The binder covered a mostly helical patch on a Sel1 repeat family protein from Oceanospirillales, where exposed tryptophan and tyrosine rings were bordered by charged and polar side chains. It was a helical minibinder of 77 residues. All structures here were predicted, and every change in binding was a computational model's assessment of those structures rather than a measurement.

Target sequence: MKYLLILLITLFFPTVSFGETKESMCLSYVAITGNIKKAHEYQPCLDASDLGIGSAQYSVGMSYGYAGKNDLEERYYRLAANNSNIAAYLSLGHVLRENSPWKAIYWYQRYAATKADGYGYAAILISNLFSELGDASQAEYWLEVCKLSPYKGCTNAYNKKL

Starting binder: MSSEELIKVLLELLRSIFERARNADEDTLDRIFDFFDDVEELIKSFARGESSSSAMSRLSDLLDRYGFDEFKEEIRE

The predicted pose of the binder on its target:
């Protein structure tokens, strides 16, 4: 009975091994063996990305960032964000903030809306961007959001100019 | 029109369109983001000396191009 059940499970679910999934292979390569810089060259990471695995998409994006391939970095972060990877929201903000501040604000606001532990950090970054854009009311609003959070770095260049 | 007045108009417009991005599908989000790129370039061109009347004409054309015609009322000033 026990050996027949084990055999049937193996026959019906040969691909259910988590140690063999593209996702788990990519995670091991990136997180355990520390190969984040090469994730865009590792076929299991690319395969997991093609399957819509947000963590793999994010890892491939970071890998392209280390390679200086900023367009591909952003593209893979967009894929990861579309698959609900919240670290990608923050990273899209970082990549976009210098040249596309309104896009960066969108992604930082997506991050803050998740109520992740870093929402206050995102709020001060949003406040700084609105200050640079000249929107004092929004800069003040997001500064206040930061001050109501546990984050301790709620100071920006906007306050010193006022 | 002063620089402050033009920037205020642009920011109010961007905030109105930004609300649409909240629940946009991917194609609509990309269209909104492309609009933001063109408006940001327009702001830079204005800062470099483009007249406010030229900048507003280009903004009106961008609203037509991206299918945001309903927002033309907000910039008619």
């Amino acid at each position: 009975m026990k050996y027949l059940l084990i055999l049937l499970i193996t026959l019906f679910f040969p691909t259910v091994s988590f140690g063999e999934t593209k996702e788990s292979m990519c995670l091991s390569y990136v997180a355990i063996t520390g190969n984040i810089k090469k994730a865009h060259e590792y076929q299991p990471c690319l395969d997991a990305s093609d399957l819509g695995i947000g963590s793999a998409q994010y890892s491939v994006g970071m890998s392209y960032g280390y390679a200086g391939k900023n367009d591909l970095e952003e593209r893979y972060y967009r894929l990861a964000a579309n698959n609900s990877n919240i670290a990608a929201y923050l990273s899209l903000g970082h990549v976009l903030r210098e040249n596309s501040p309104w896009k960066a604000i969108y992604w930082y606001q997506r991050y803050a809306a998740t109520k992740a532990d870093g929402y206050g950090y995102a709020a001060i970054l949003i406040s700084n961007l609105f200050s640079e854009l000249g929107d004092a009311s929004q800069a003040e609003y997001w500064l206040e959001v930061c001050k109501l959070s546990p984050y301790k770095g709620c100071t920006n260049a906007y306050n010193k100019k006022l | 029109m002063s620089s402050e007045e033009l920037i205020k108009v642009l920011l109010e417009l961007l905030r109105s369109i930004f609300e649409r991005a909240r629940n946009a599908d991917e194609d609509t989000l990309d269209r909104i983001f492309d609009f933001f790129d063109d408006v940001e370039e327009l702001i830079k061109s204005f800062a470099r000396g483009e007249s406010s009347s030229s900048a507003m004409s280009r903004l009106s054309d961008l609203l037509d191009r991206y299918g945001f015609d309903e927002f033309k009322e907000e910039i008619r000033e």

At the start, the binder's first helix laid L14, F18 and A21 over the target's aromatic patch, and its second helix added L29, F33 and F36. Together they covered target W102, Y106 and W107. Salt bridges ran from binder R15 to target D135, from binder D30 to target R78, and from binder D37 to target K103. Each candidate was made from the best binder so far, the working design, and compared with it. All mutations were in the binder.

The first candidate carried L14->Y and ranked far lower. Leucine had rested against target W102, but with tyrosine the model could not place the binder reliably. A rigid ring tipped with a hydroxyl was probably too bulky for the space beside the tryptophan.

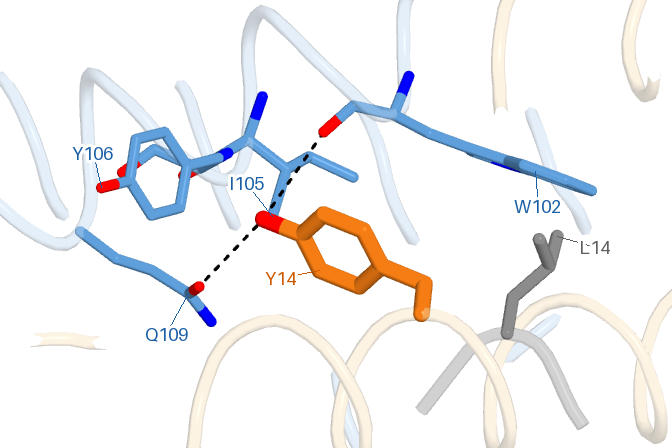
L14->Y near target W102, I105, Y106 and Q109, with the old side chain gray, the new one orange and target residues blue. These views use one predicted model apiece and draw its polar contacts as dashes; the text counts only contacts that most of the models share.

With L11->V, R22->L and D30->N together, predicted affinity increased. V11 grazed target W102 and L133, much as leucine had, while L22 lightly met target Y106 and Q109. N30 replaced the salt bridge to target R78 with a hydrogen bond, and binder L29 lost contact with target W107. Leucine may have suited the aromatic edge better than arginine, although no mutation could be credited separately. All three entered the working design.

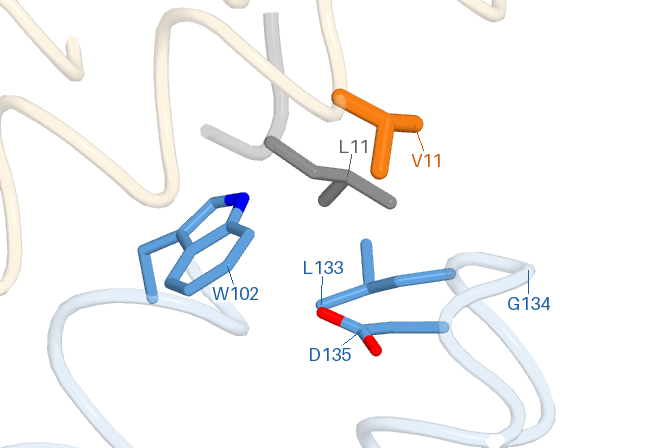
L11->V beside target W102, L133, G134 and D135.

The pair L29->I and E40->Q was computed to be strongly unfavorable. Isoleucine still lay against target Y106, and Q40 formed a hydrogen bond to the backbone of target N99, which glutamate had only brushed. These contacts did not explain the drop, and the pair was discarded.

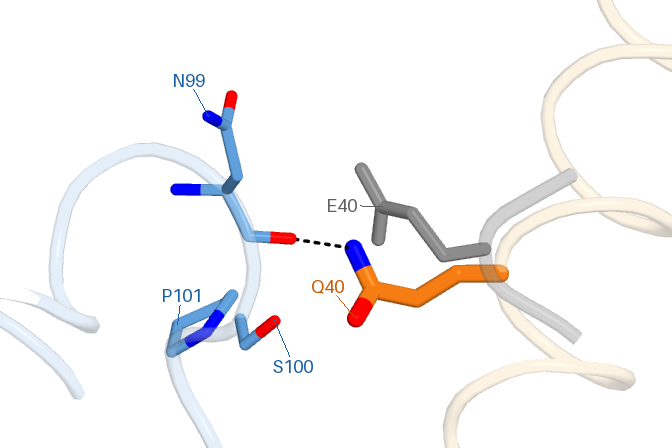
E40->Q beside target N99, S100 and P101.

Combining R15->V, F18->Y and A21->K sent computed binding sharply down. The binder settled into a different position, and V15 could not maintain the salt bridge to target D135. F18 had spanned target W102, I105, Y106 and Q109, whereas Y18 held only Q109, hydrogen bonding to its backbone. A new backbone hydrogen bond between binder K21 and target Y106 apparently did not make up for the lost charge pairing and aromatic coverage.

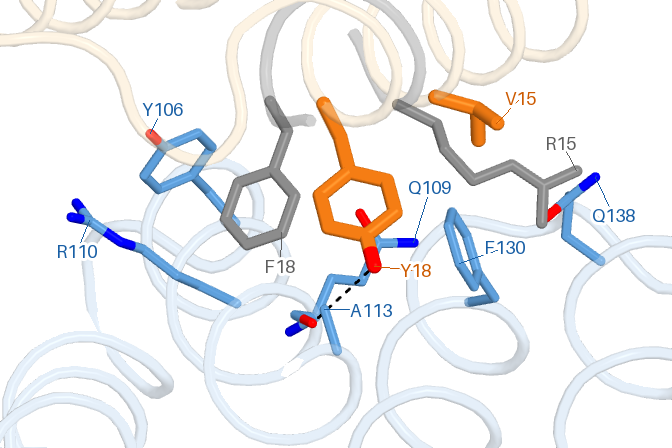
F18->Y and R15->V, with the old binder superimposed on the new pose, near target Y106, Q109, R110, F130 and Q138.

Next came L22->P with D37->N, predicted to be severely damaging. No dependable binding arrangement emerged. Proline could have distorted the first helix, while neutral asparagine could not reproduce the salt bridge from D37 to target K103. Either might have been responsible.

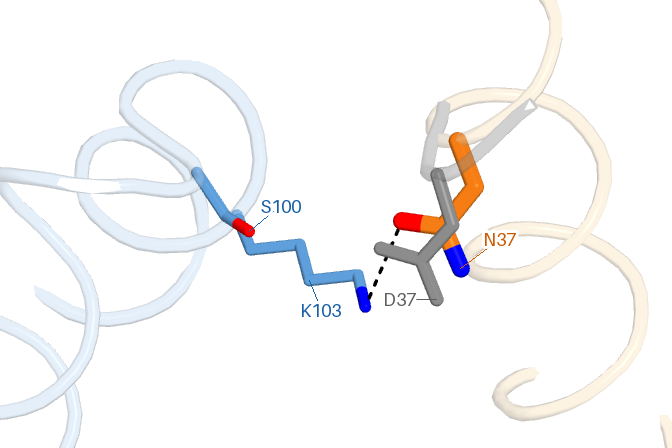
D37->N near target S100 and K103.

A candidate with R15->K, F36->I and E40->D ranked lower. Lysine kept the positive charge but lost the salt bridge to target D135, perhaps because it lacked arginine's reach and broad guanidinium group. I36 met target W102 and K103, and D40 just reached W102. Binder F18 also came away from target W102 and Q109, so these chemically conservative changes had together loosened the central packing.

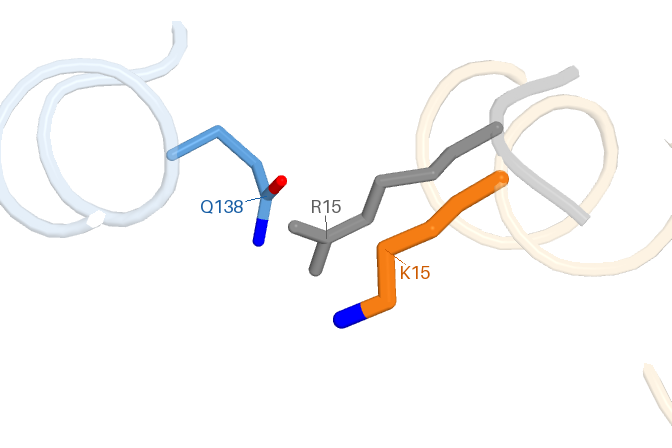
R15->K near target Q138, with the old binder overlaid on the new pose.

Predicted affinity decreased steeply with E26->D and F33->P, and the binder's placement became uncertain. E26 had formed a salt bridge with target R78 and a hydrogen bond with target N82, which a shorter acid might struggle to reach. F33 had nestled against target K103, Y106 and W107. Proline both removed that ring and threatened the second helix.

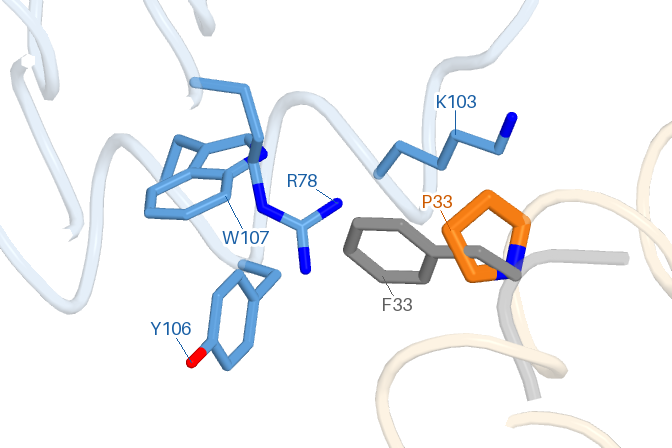
F33->P, superimposed on the earlier pose, with target R78, K103, Y106 and W107.

F18->T with F33->Y was computed to be highly unfavorable. The small threonine retained target Y106 and Q109 but gave up W102 and I105. Y33 made hydrogen bonds to target E74 and W107, yet no longer lay against Y106. The binder moved, and its R15 lost the salt bridge to target D135. The new polar bonds seemed a poor trade for the original fit, and the working design stayed unchanged.

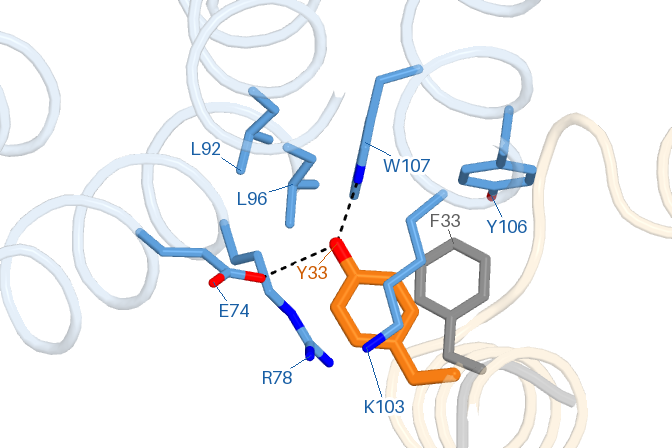
F33->Y among target E74, R78, K103, Y106 and W107.

R48->A was predicted to be tolerated, with essentially no change in rank. Neither side chain made lasting contact with the target, which was consistent with a position outside the interface. The mutation was not carried forward.

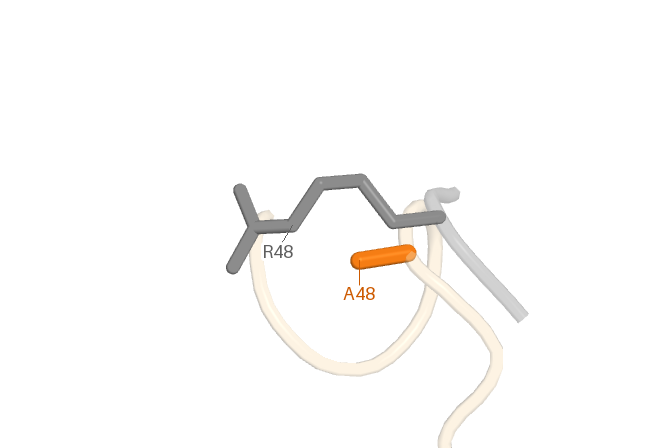
R48->A, with no target residue near enough to draw.

When L14->M, K44->R and L62->V were introduced, computed binding went up. Methionine kept the contact with target W102, and its flexible, unbranched chain may have adapted well to the ring. R44 reached the backbone of target N99 with a new hydrogen bond, while V62 stayed clear of the target. Binder V11, R15 and L22 also settled against target D135, Q138 and Y106, respectively. The individual contributions were unresolved, and this candidate became the working design. In it, binder E40 lay along target S100, P101 and W102 and hydrogen bonded to the W102 backbone.

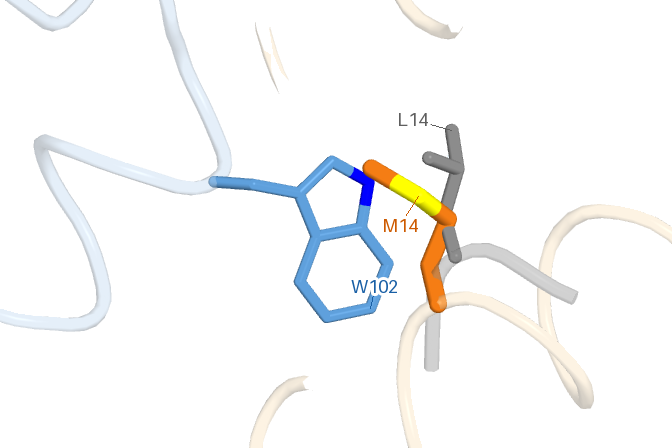
L14->M beside target W102.

The combination of L29->K, F33->L and E40->R ranked much lower, and the model found no convincing complex. Lysine put a charge where L29 had covered target Y106, and leucine offered less surface than the F33 ring. Arginine reversed the charge at position 40 and could not accept a backbone hydrogen bond as glutamate could. Any of these may have contributed.

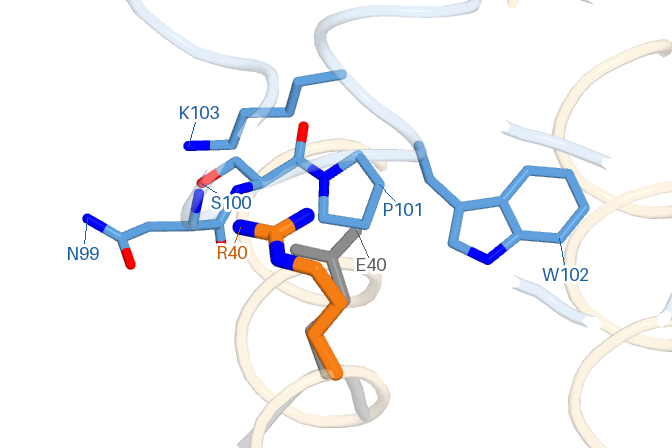
E40->R, overlaid on the earlier pose, with target N99, S100, P101, W102 and K103.

D37->Y, on its own, was predicted to be very damaging. It replaced the acidic partner of target K103 with a large neutral ring, and the binder no longer had a well-defined docking position. Together with the earlier asparagine candidate, this suggested a need for negative charge here, although tyrosine's bulk may also have mattered.

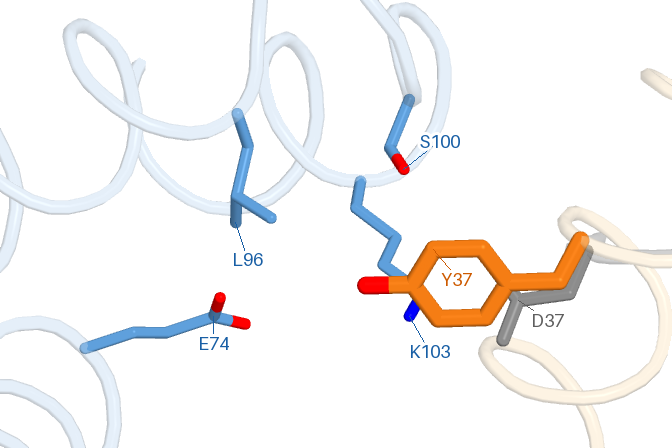
D37->Y, placed on the earlier pose, near target E74, L96, S100 and K103.

With M14->I and R15->N, predicted affinity decreased greatly. Isoleucine still contacted target W102, but the short asparagine lost arginine's salt bridge to target D135 and hydrogen bond to S137, and only skimmed Q138. Across the interface, binder E40 and R44 lost their hydrogen bonds to the target backbone, suggesting that the disturbance had spread to the second helix.

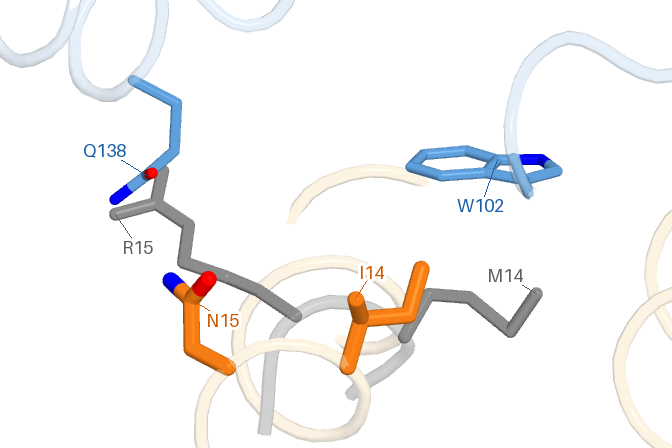
R15->N and M14->I near target W102 and Q138, with the old binder superimposed on the new pose.

R15->N appeared again, this time with E26->P, and computed binding went far down. N15 made only glancing contact with target F130, D135 and Q138, while P26 gave up the bonds to target R78 and N82. Salt bridges were thus removed at opposite ends of the patch, a plausible cause of the decline.

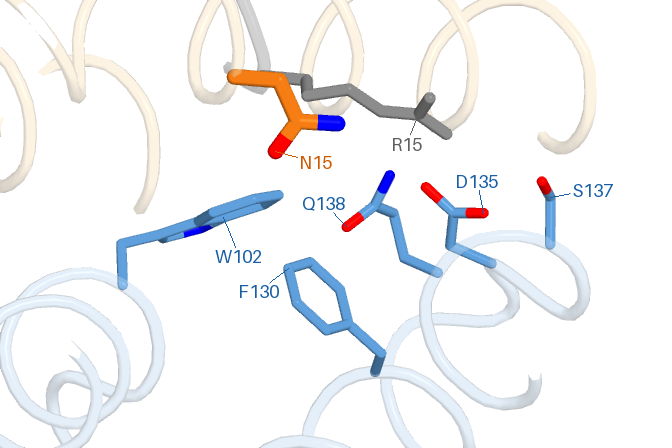
R15->N near target W102, F130, D135, S137 and Q138.

The single mutation E40->F ranked substantially lower. Phenylalanine lay against target N99, P101 and W102, but could not make glutamate's hydrogen bond to the W102 backbone. Binder R44 also lost its bond to target N99, and binder F18 left W102. This spot at the start of a target helix seemed to favor a well-placed carboxylate over added hydrophobic surface.

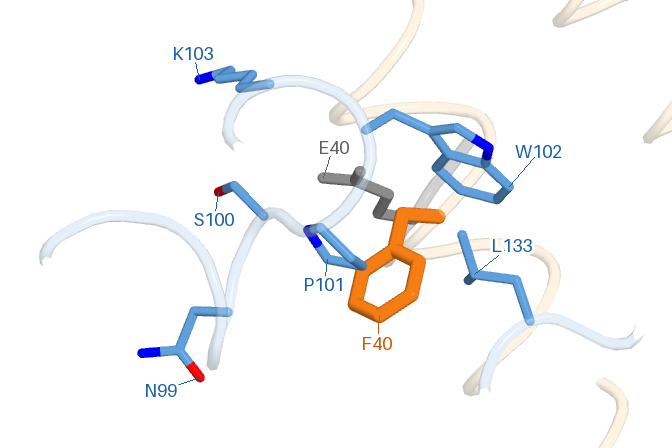
E40->F among target N99, S100, P101, W102, K103 and L133.

F18->L, also alone, was predicted to be advantageous. Leucine kept target W102 and Y106 while releasing I105 and Q109. Binder V11 now lay against target W102 and binder F36 against target K103, although R15 lost its hydrogen bond to target S137. A somewhat smaller hydrophobic residue may have let both helices seat more comfortably while still spanning the aromatic rings, which Y18 and T18 had not done in their candidates. L18 joined the working design.

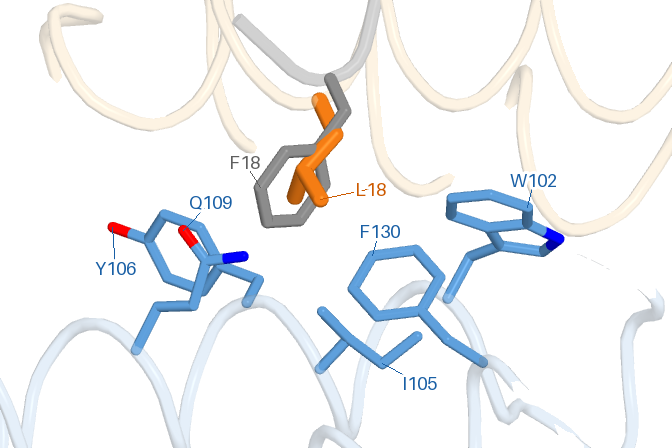
F18->L beside target W102, I105, Y106, Q109 and F130.

N23->Q left predicted affinity about the same. Neither amide engaged the target consistently, so the extra length had no evident use, and the working design kept N23.

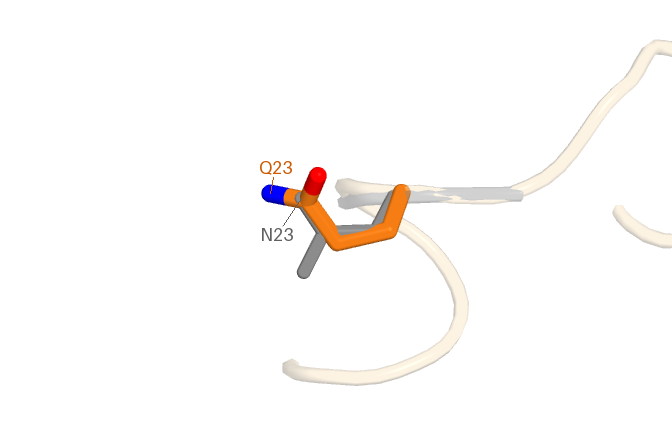
N23->Q, with no target residue close enough to show.

D64->S together with E77->Q was computed to be favorable. Position 64 in the third helix and position 77 at the binder's C-terminus had no persistent target contacts before or after. Both mutations removed negative charge, but the contacts offered no explanation for the gain. Both were kept.

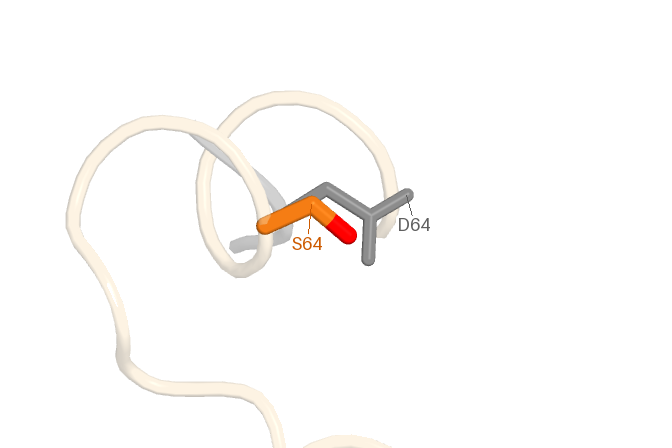
D64->S, with no target residue within drawing range.

A candidate carrying F33->E and E40->Q ranked far lower and could not be docked with confidence. Glutamate put a charge where phenylalanine had fitted against target K103, Y106 and W107. Glutamine neutralized the side chain bonded to the target W102 backbone. Both changes plausibly weakened the second helix's hold, and neither was kept.

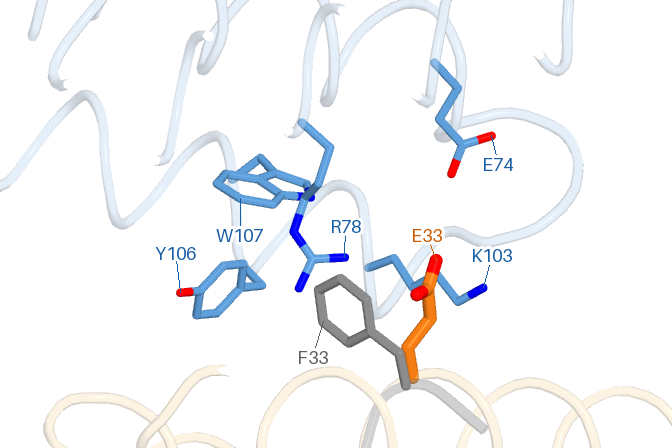
F33->E, superimposed on the earlier pose, with target E74, R78, K103, Y106 and W107.

The best design overall carried L11->V, L14->M, F18->L, R22->L, D30->N, K44->R, L62->V, D64->S and E77->Q. It ranked far higher than the starting binder, and its interface was predicted with confidence.

Final binder: MSSEELIKVLVELMRSILERALNADEDTLNRIFDFFDDVEELIRSFARGESSSSAMSRLSDVLSRYGFDEFKEEIRQ

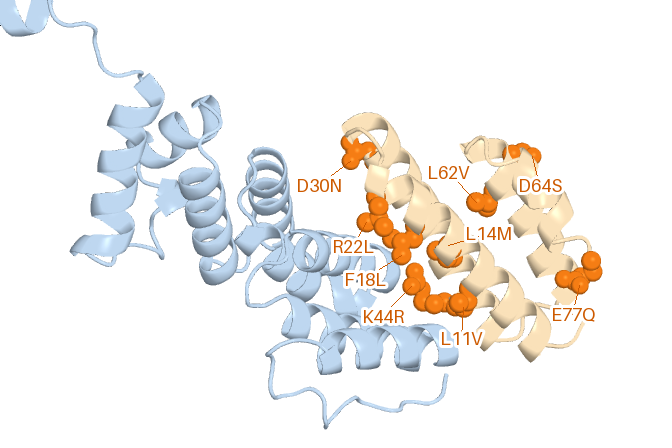
The whole final complex, with the target pale blue, the binder pale orange and side chains that differ from the start as orange spheres.

For this target, the predictions favored nonpolar side chains of the right size over the aromatic patch. Binder V11, M14, L18 and F36 surrounded target W102, while L18, A21, L22 and L29 covered target Y106. Leucine was preferred to phenylalanine at position 18, and position 14 accepted leucine or methionine but not tyrosine. Phenylalanine remained the choice at position 33, against target K103, Y106 and W107, although its replacements were only tried alongside other mutations.

Around that center, the predictions favored arginine at binder position 15 for target D135, glutamate at 26 for target R78 and N82, aspartate at 37 for target K103, and glutamate at 40 for the target W102 backbone. Single mutations supported the choices at 37 and 40, while the evidence at 15 and 26 came from combinations. A neutral asparagine at 30 could serve as a further partner for target R78. The changes to avoid, by these predictions, were shortening or neutralizing the charged anchors, replacing them with aromatic rings, putting charges over the hydrophobic center, and introducing proline into the contacting helices.